Engineer: The target is a STAS/SEC14 domain-containing protein from Polyangia: MYTINNAVGALVEIRIWTPVTVEEAGAWSRDHDRVVDGVADTYVCFVDLVGATVFPPGAVEAYTAVMRDEPRLRRTGILLGTSAVQSLQVDRMLRDASNPVRRAYRDPLELLAWLDPVLGPLERVRLRSVMRQHGHVTELAHG

The starting design is a nanobody: DVQLVESGGGLVQPGGSLRLSCAASESILSSYGMAWYRQGPGEQRELVAVIYSPTLINYADSVKGRFTISRDNAKNMVYLLMSNLRPEDTAVYYCNRRSARPWGQGTQVTVSS

Here is the predicted structure of the unmutated complex.
């Protein structure tokens, strides 16, 4: 299962949760192309994987193929779930894609610190709203 | 930057075939998603096909089953094989990295009897 949205400015919001199929990862790649083509300039990506566990190998291949070349991506912050296997899959995808603008975190506050420098005020508010809606933060001390 | 030049356009009859070529000035990294776009008269530019890898290729619904994208990294080439062409396929066709800017001059395809 996934959603991809661009609701505010350059912020692209991705959520992926179990179950995940290879066919669904193909659909994800088409929707990803459509959403980022609609952003006028560079974009910043938040990826929520908390509801996801182990990905099928074919899905990992599809995600990695898209990640290897994103010419207008400025930064990505990935919020990891609790699965150790998923964390290893993400680490492998990040190594294979070899783009230092992507980082993965378990702590939502560290992810916010990674993305905030490349977000405007309205995008920062939107990102915090999304994180609250998904249940990753209850209150934001710096907000 | 990699320079990309489209070619192979022309006038064809309905039901005909064409192969478009996209020549790169230097090696295209195998990691690049390479795409064909088109823009018909008075229309917005649309994504026609993208190849990320041999196992991840996406097509617009309007061309699925009729068009085939491929790449030859040894020759620095990307191709679009167009079969069973229709008048609505008339457009300028552009090759680029997926979502990259700027755009080249393109190659004109005209499907007319």
């Amino acid at each position: 299962m996934y959603t991809i949205n661009n609701a505010v400015g350059a912020l692209v919001e991705i959520r992926i949760w179990t179950p995940v199929t290879v066919e669904e990862a193909g659909a994800w790649s088409r929707d990803h192309d459509r959403v980022v083509d609609g952003v006028a300039d560079t974009y910043v990506c938040f990826v929520d994987l908390v509801g996801a566990t182990v990905f099928p190998p074919g899905a990992v291949e599809a995600y990695t193929a898209v990640m290897r070349d994103e010419p207008r991506l400025r930064r990505t912050g990935i919020l990891l779930g609790t699965s150790a296997v998923q964390s290893l899959q993400v680490d492998r995808m990040l190594r294979d894609a070899s783009n230092p603008v992507r980082r993965a975190y378990r702590d939502p506050l560290e992810l916010l610190a990674w993305l905030d420098p490349v977000l405007g005020p309205l995008e920062r508010v939107r990102l915090r709203s999304v994180m609250r809606q998904h249940g990753h933060v209850t209150e934001l001390a710096h907000g | 930057d990699v320079q990309l030049v489209e070619s192979g356009g022309g006038l064809v009859q309905p039901g005909g075939s064409l192969r478009l070529s996209c020549a790169a000035s230097e090696s295209i990294l195998s990691s690049y998603g390479m795409a064909w776009y088109r823009q018909g008269p008075g229309e917005q530019r649309e994504l026609v096909a993208v190849i990320y890898s041999p196992t991840l290729i996406n097509y617009a619904d309007s061309v699925k089953g009729r068009f085939t994208i491929s790449r030859d990294n040894a020759k620095n080439m990307v191709y679009l094989l167009m079969s069973n062409l229709r008048p609505e396929d008339t457009a300028v066709y552009y090759c680029n990295r997926r979502s990259a800017r700027p755009w080249g001059q393109g190659t004109q395809v005209t499907v007319s009897s």

How does it sit?

Analyst: Every structure and outcome here is a computational prediction, not a measurement. Numbering runs sequentially along each chain. The binder covers two helical stretches and the loops after them. Its CDR2 residues Y52, L56 and N58 lie against the helices. In CDR3, R97 and R98 form salt bridges with target D69 and D33, while S99 hydrogen-bonds to target D37.

Engineer: The first round is R98→Y. How does binding compare with the start?

Analyst: It is predicted to be far worse, with no reliable placement on the target. Arginine pairs with target D33 and hydrogen-bonds to the D69 backbone. Tyrosine is neutral, so the lost charge is a likely cause.

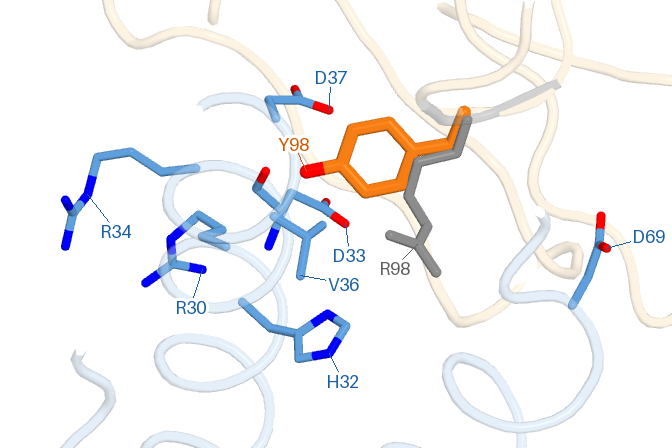
R98→Y laid onto the starting pose near target D33 and D69, with the old side chain gray, the new one orange and target residues blue. Here and below, any dashes link polar atoms that lie close in one sampled model; the text goes by what most predictions agree on, which may be fewer bonds.

Engineer: I only have budget for improvements. Does S31→V with L56→I qualify?

Analyst: It doesn't; predicted binding falls sharply. S31 in CDR1 only grazes target R68 and D69, while L56 rests against S29 and A62. Both replacements branch near the backbone and may fit poorly, but no dependable pose emerges to check.

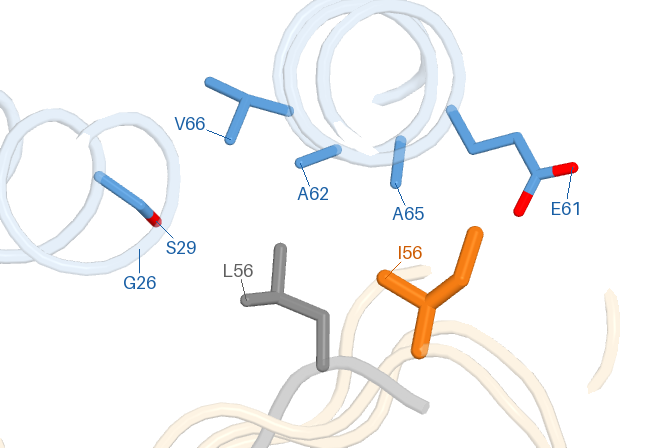
L56→I near target S29 and A62.

Engineer: How would R97→Y change the interaction?

Analyst: It is expected to weaken it greatly, leaving the pose uncertain. Tyrosine cannot make arginine's salt bridge with target D69, which suggests that this pairing anchors the binder.

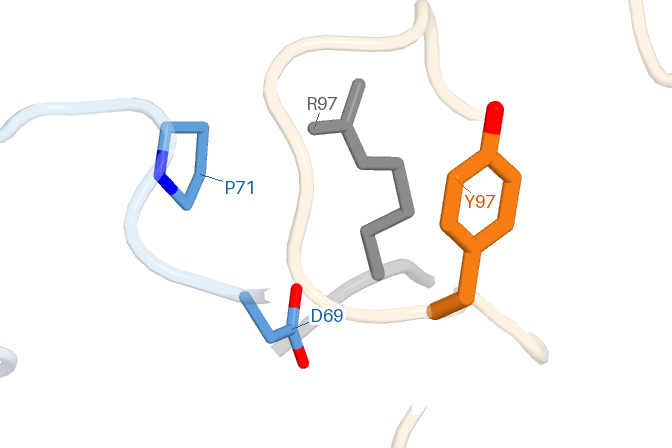
R97→Y near target D69 and P71.

Engineer: Would Y52→F with S99→E bind weaker or stronger?

Analyst: Much weaker, by prediction, and without a settled pose. Phenylalanine lacks the hydroxyl that bonds to target D33, and glutamate puts a negative charge where serine meets target D37. Either could be responsible.

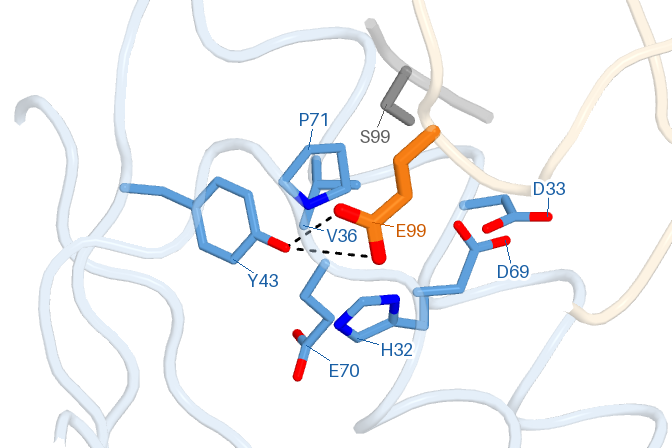
S99→E near target D33, V36 and D69.

Engineer: Assume Y52→I and L56→F are introduced. Is binding predicted to drop?

Analyst: Yes, steeply, and the model cannot place the binder with confidence. Y52 loses the ring that covers target D33, A65 and V66, while its neighbor gains one. Their effects can't be separated.

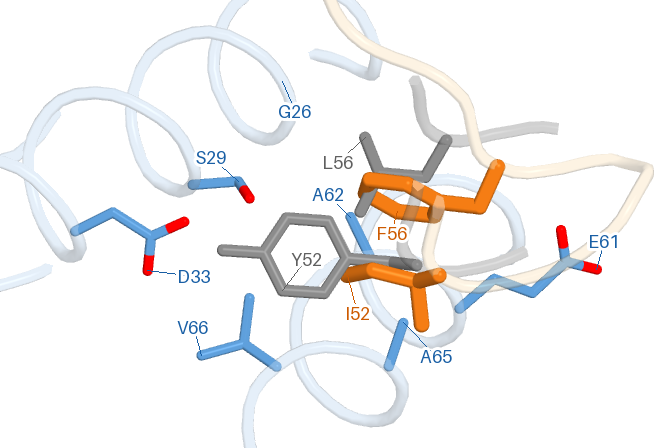
Y52→I and L56→F near target D33, A62, A65 and V66.

Engineer: I'm deciding whether to order T55→S with N58→M. Better or worse?

Analyst: Far worse in the prediction, with no trustworthy pose. T55 has no stable contact, but N58 hydrogen-bonds to target S29 and leans on R30. Methionine gives up that polar group, which may be the cost.

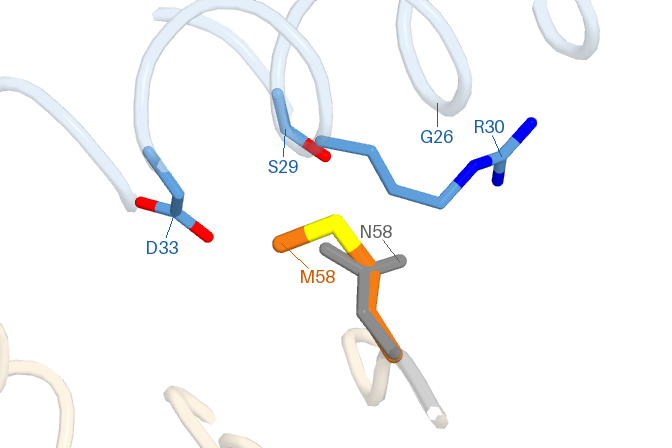
N58→M laid onto the starting pose near target S29 and R30.

Engineer: Following L56→P, how does the binder compare?

Analyst: It is predicted to bind far worse and finds no clear position. Proline removes leucine's reach toward target S29 and A62 and restricts the backbone, possibly distorting CDR2.

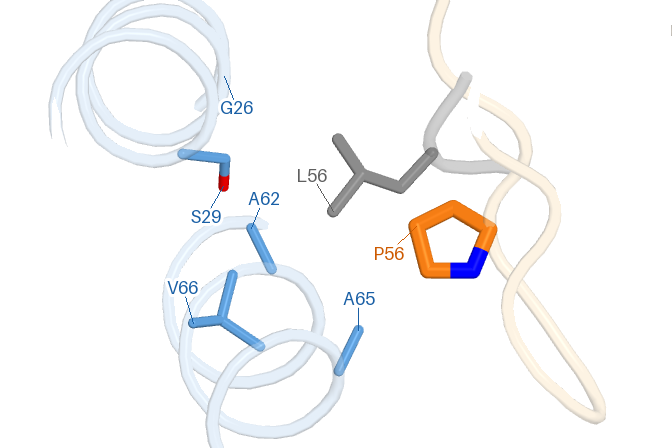
L56→P near target S29 and A62.

Engineer: Does L56→Y earn a place in my budget?

Analyst: It does; predicted binding goes up, making this the current lead. Leucine touches target S29 and A62, whereas the ring lies across E61, A62 and A65. Small alanines plausibly leave room for a flat side chain. The interface also shifts: binder Y52, N58 and S99 lose their original hydrogen bonds, while binder G33 and framework Y37 gain bonds to target D69 and D33, respectively.

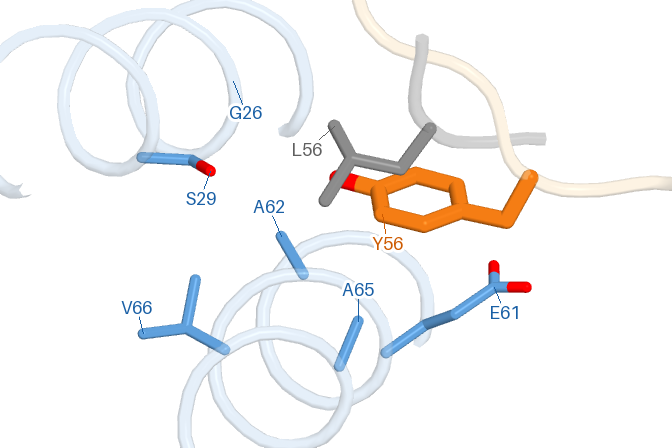
L56→Y near target E61, A62 and A65.

Engineer: What would R97→Y with R101→F do to that lead's interaction?

Analyst: It would weaken it greatly, according to the model. Y97 still touches target D69 but has no salt bridge. R101 in CDR3 pairs with target D37 and bonds to the D37 and V39 backbone, whereas F101 holds no lasting contact. Losing those pairings probably outweighs any relief of repulsion from target R72.

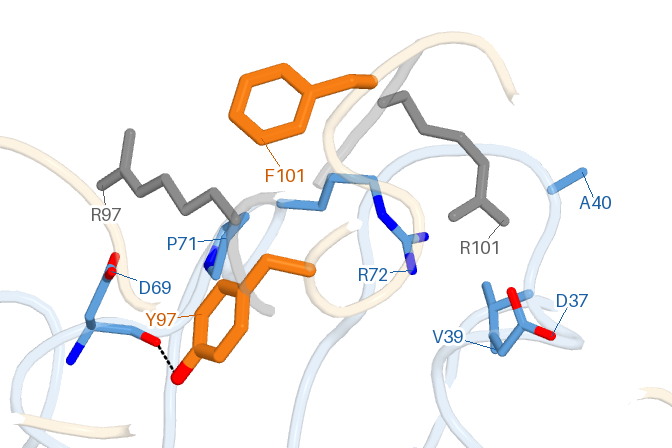
R97→Y and R101→F near target D37, D69 and R72.

Engineer: Would Y32→W with R98→K be weaker or stronger?

Analyst: Probably neither; the predictions are roughly equal, so the lead stays. Tryptophan in CDR1 rests against target D69 as tyrosine does. Lysine keeps the salt bridge to target D33, though not the contacts with S29, H32 and V66. Retaining the charge may be enough here.

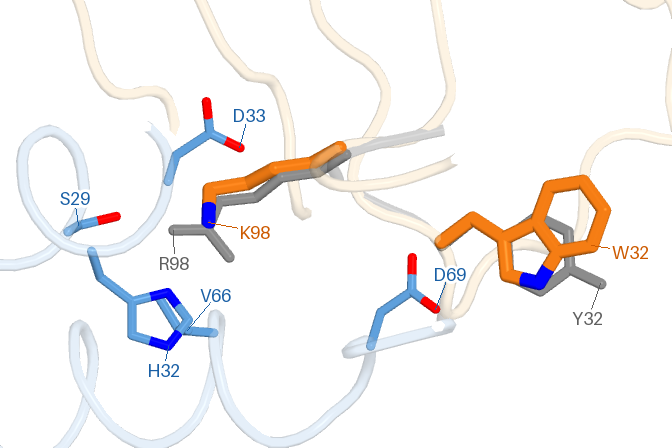
Y32→W and R98→K near target D33 and D69.

Engineer: Suppose G33→N and Y59→R go in. Is binding predicted to drop?

Analyst: No, it's predicted to rise, and both join the current lead. In CDR1, asparagine keeps glycine's backbone bond to target D69, nestles against that residue and adds a bond to the A65 backbone. In CDR2, R59 only brushes target R30, losing Y59's backbone bond. Binder N58 regains target S29, while R98 loses its salt bridge. The new asparagine contacts are suggestive, but neither substitution is tested alone.

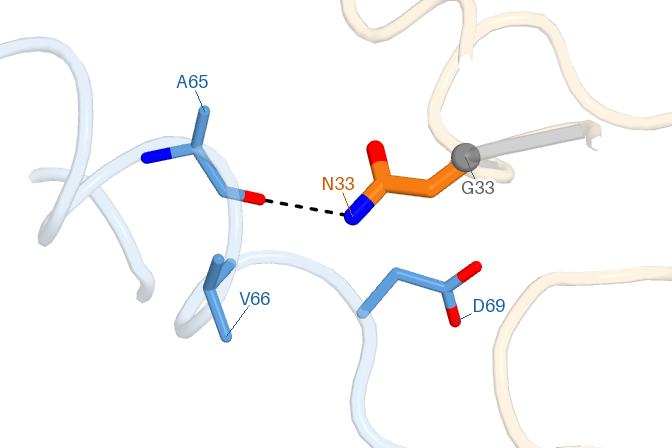
G33→N near target A65, V66 and D69.

Engineer: If I order N33→I with R97→E, is that better or worse?

Analyst: Worse; predicted binding drops heavily and the pose becomes unreliable. Isoleucine cannot make asparagine's side-chain bond to target A65, and glutamate would face target D69 with a like charge.

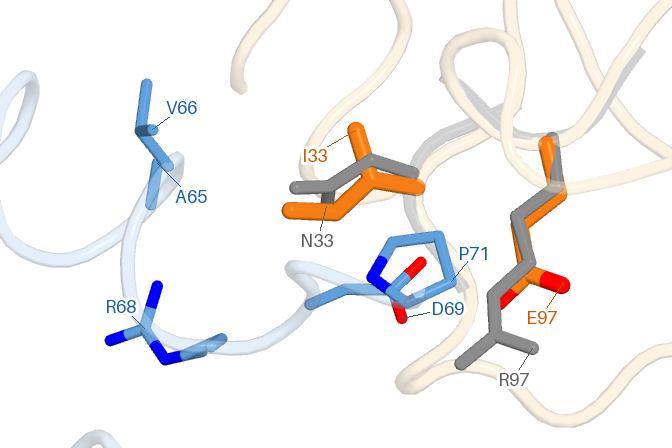
N33→I and R97→E laid onto the lead's pose near target A65 and D69.

Engineer: How does Y56→F with S99→N compare with the current lead?

Analyst: It is predicted to bind worse. Phenylalanine covers the same target residues as tyrosine. Asparagine touches target D33 and V36 but loses serine's hydrogen bond to D33. That may explain the decline, though the missing tyrosine hydroxyl could also matter.

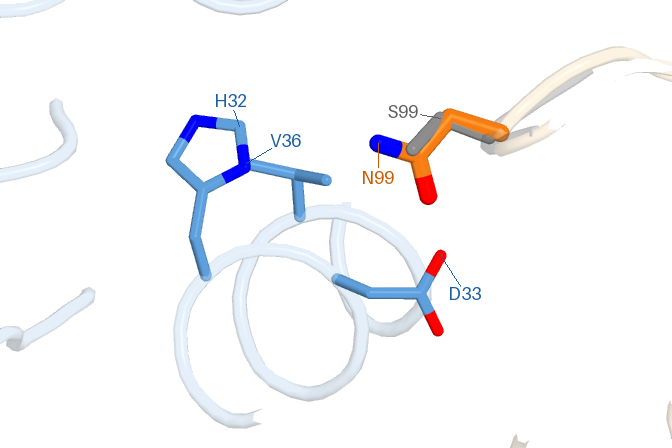
S99→N near target H32, D33 and V36.

Engineer: Does Y52→G with N58→Q qualify as an improvement?

Analyst: It doesn't; computed binding goes down. Glycine leaves target A65 and V66 without Y52's ring, and glutamine keeps bonds to G26 and S29 but lets go of R30. New contacts elsewhere, including binder R45 with target D37, apparently don't compensate.

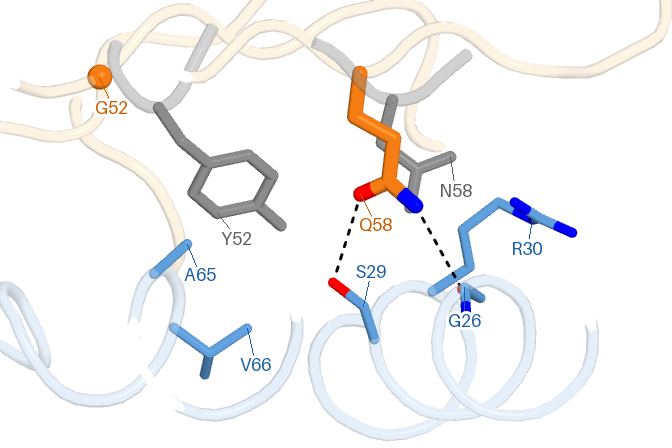
Y52→G and N58→Q near target S29, R30, A65 and V66.

Engineer: How would Y56→A with R98→Y change the interaction?

Analyst: It is expected to weaken it severely, with no convincing pose. Alanine removes the ring spanning target E61, A62 and A65. Tyrosine displaces an arginine that bonds to target S29 and H32, echoing the first round.

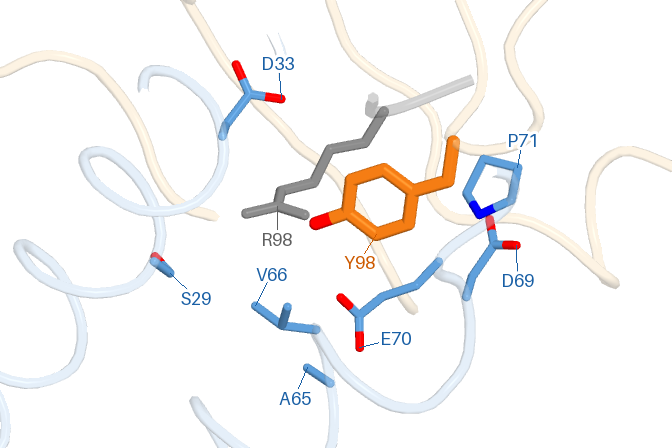
R98→Y laid onto the lead's pose near target S29, D33 and V66.

Engineer: Is Y56→R with S99→Y weaker or stronger?

Analyst: Much weaker, the prediction says. R56 trades the ring's broad contact for a salt bridge with target E61. Y99 touches more target residues, including H32, V36 and P71, but loses the hydrogen bond to D33. Meanwhile binder N58 loses its hold on target G26, S29 and R30. The bulkier residue may be pushing the interface out of alignment.

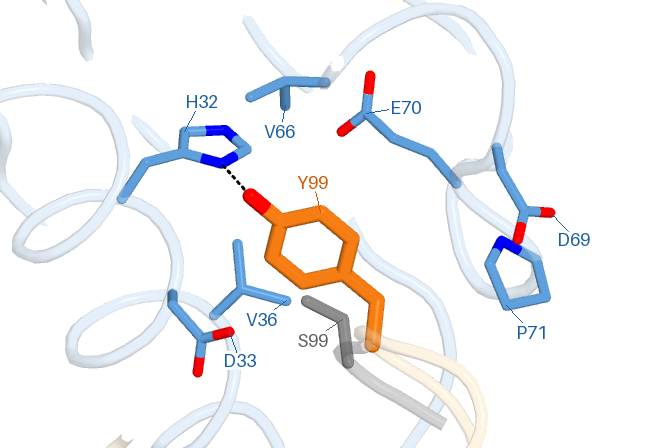
S99→Y near target H32, D33, V36 and P71.

Engineer: Assume Y52→P and R98→E. Is a drop predicted?

Analyst: Yes, a large one, with no credible placement. Proline removes the ring against target A65 and V66, and glutamate brings negative charge beside target D33. Both are plausible causes.

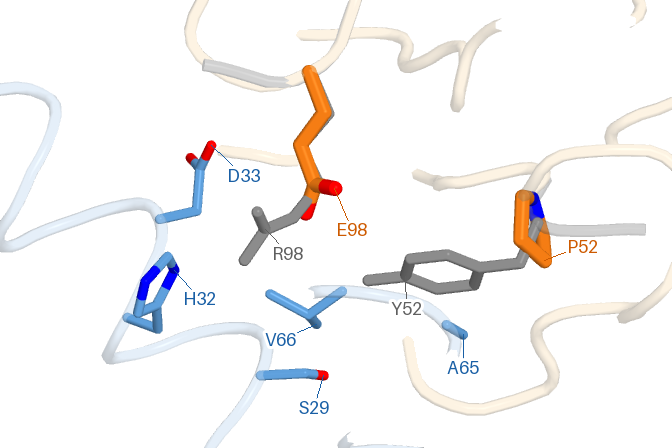
Y52→P and R98→E laid onto the lead's pose near target D33, A65 and V66.

Engineer: I'm considering ordering N58→D. Better or worse than the current lead?

Analyst: Better; predicted binding improves, and the substitution is kept. Asparagine hydrogen-bonds to target G26, S29 and R30. Aspartate gives up G26, retains S29 and forms a salt bridge with R30. It probably gains by adding a complementary charge at nearly the same size.

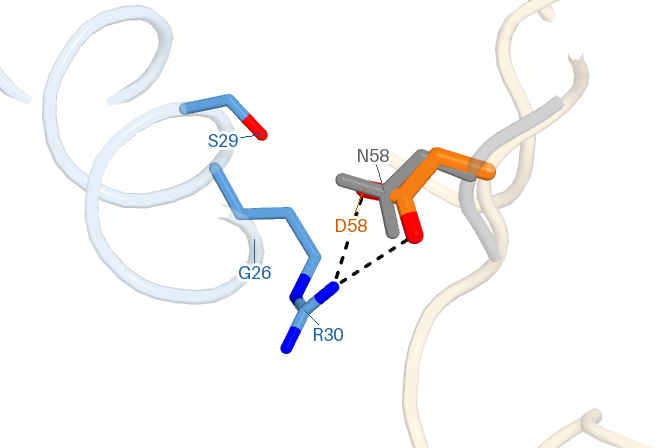
N58→D near target G26, S29 and R30.

Engineer: Which design comes out best overall?

Analyst: That one, carrying G33→N, L56→Y, N58→D and Y59→R. It is predicted to bind far better than the start, with a confidently modelled interface.

Its sequence is: DVQLVESGGGLVQPGGSLRLSCAASESILSSYNMAWYRQGPGEQRELVAVIYSPTYIDRADSVKGRFTISRDNAKNMVYLLMSNLRPEDTAVYYCNRRSARPWGQGTQVTVSS

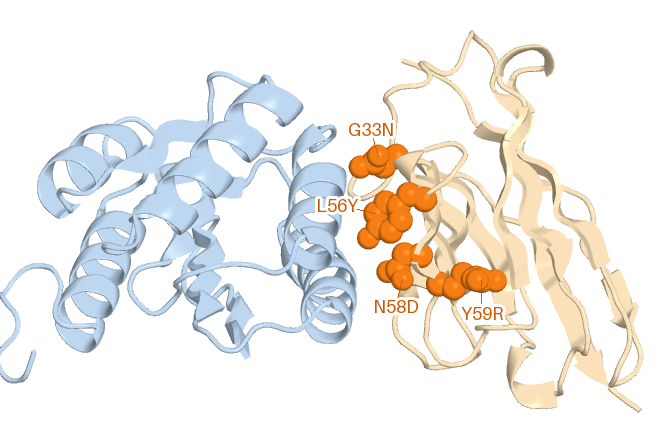
The final complex, with the target pale blue, the binder pale orange and side chains that differ from the start as orange spheres.

Engineer: So what does this target want from a binder?

Analyst: The predictions favor charges matched to each patch. CDR3 needs positive side chains near the target's aspartates: R97 at D69, R98 beside D33 and R101 at D37. Lysine appears tolerable at 98. Target R30 suits negative partners, supplied by binder D58 and framework D61.

They also favor aromatic rings at binder 52 and 56, with tyrosine in both covering the helix from target E61 to V66. Small polar residues suit binder 33 and 99, with asparagine bonding to target A65 and serine to target D33. Framework Y37 and L47 add support around target D33.

They disfavor tyrosine at 97 or 98 and proline at 56. On less certain evidence from paired substitutions, avoid glutamate at 97 to 99, larger residues at 99 and removing either CDR2 ring.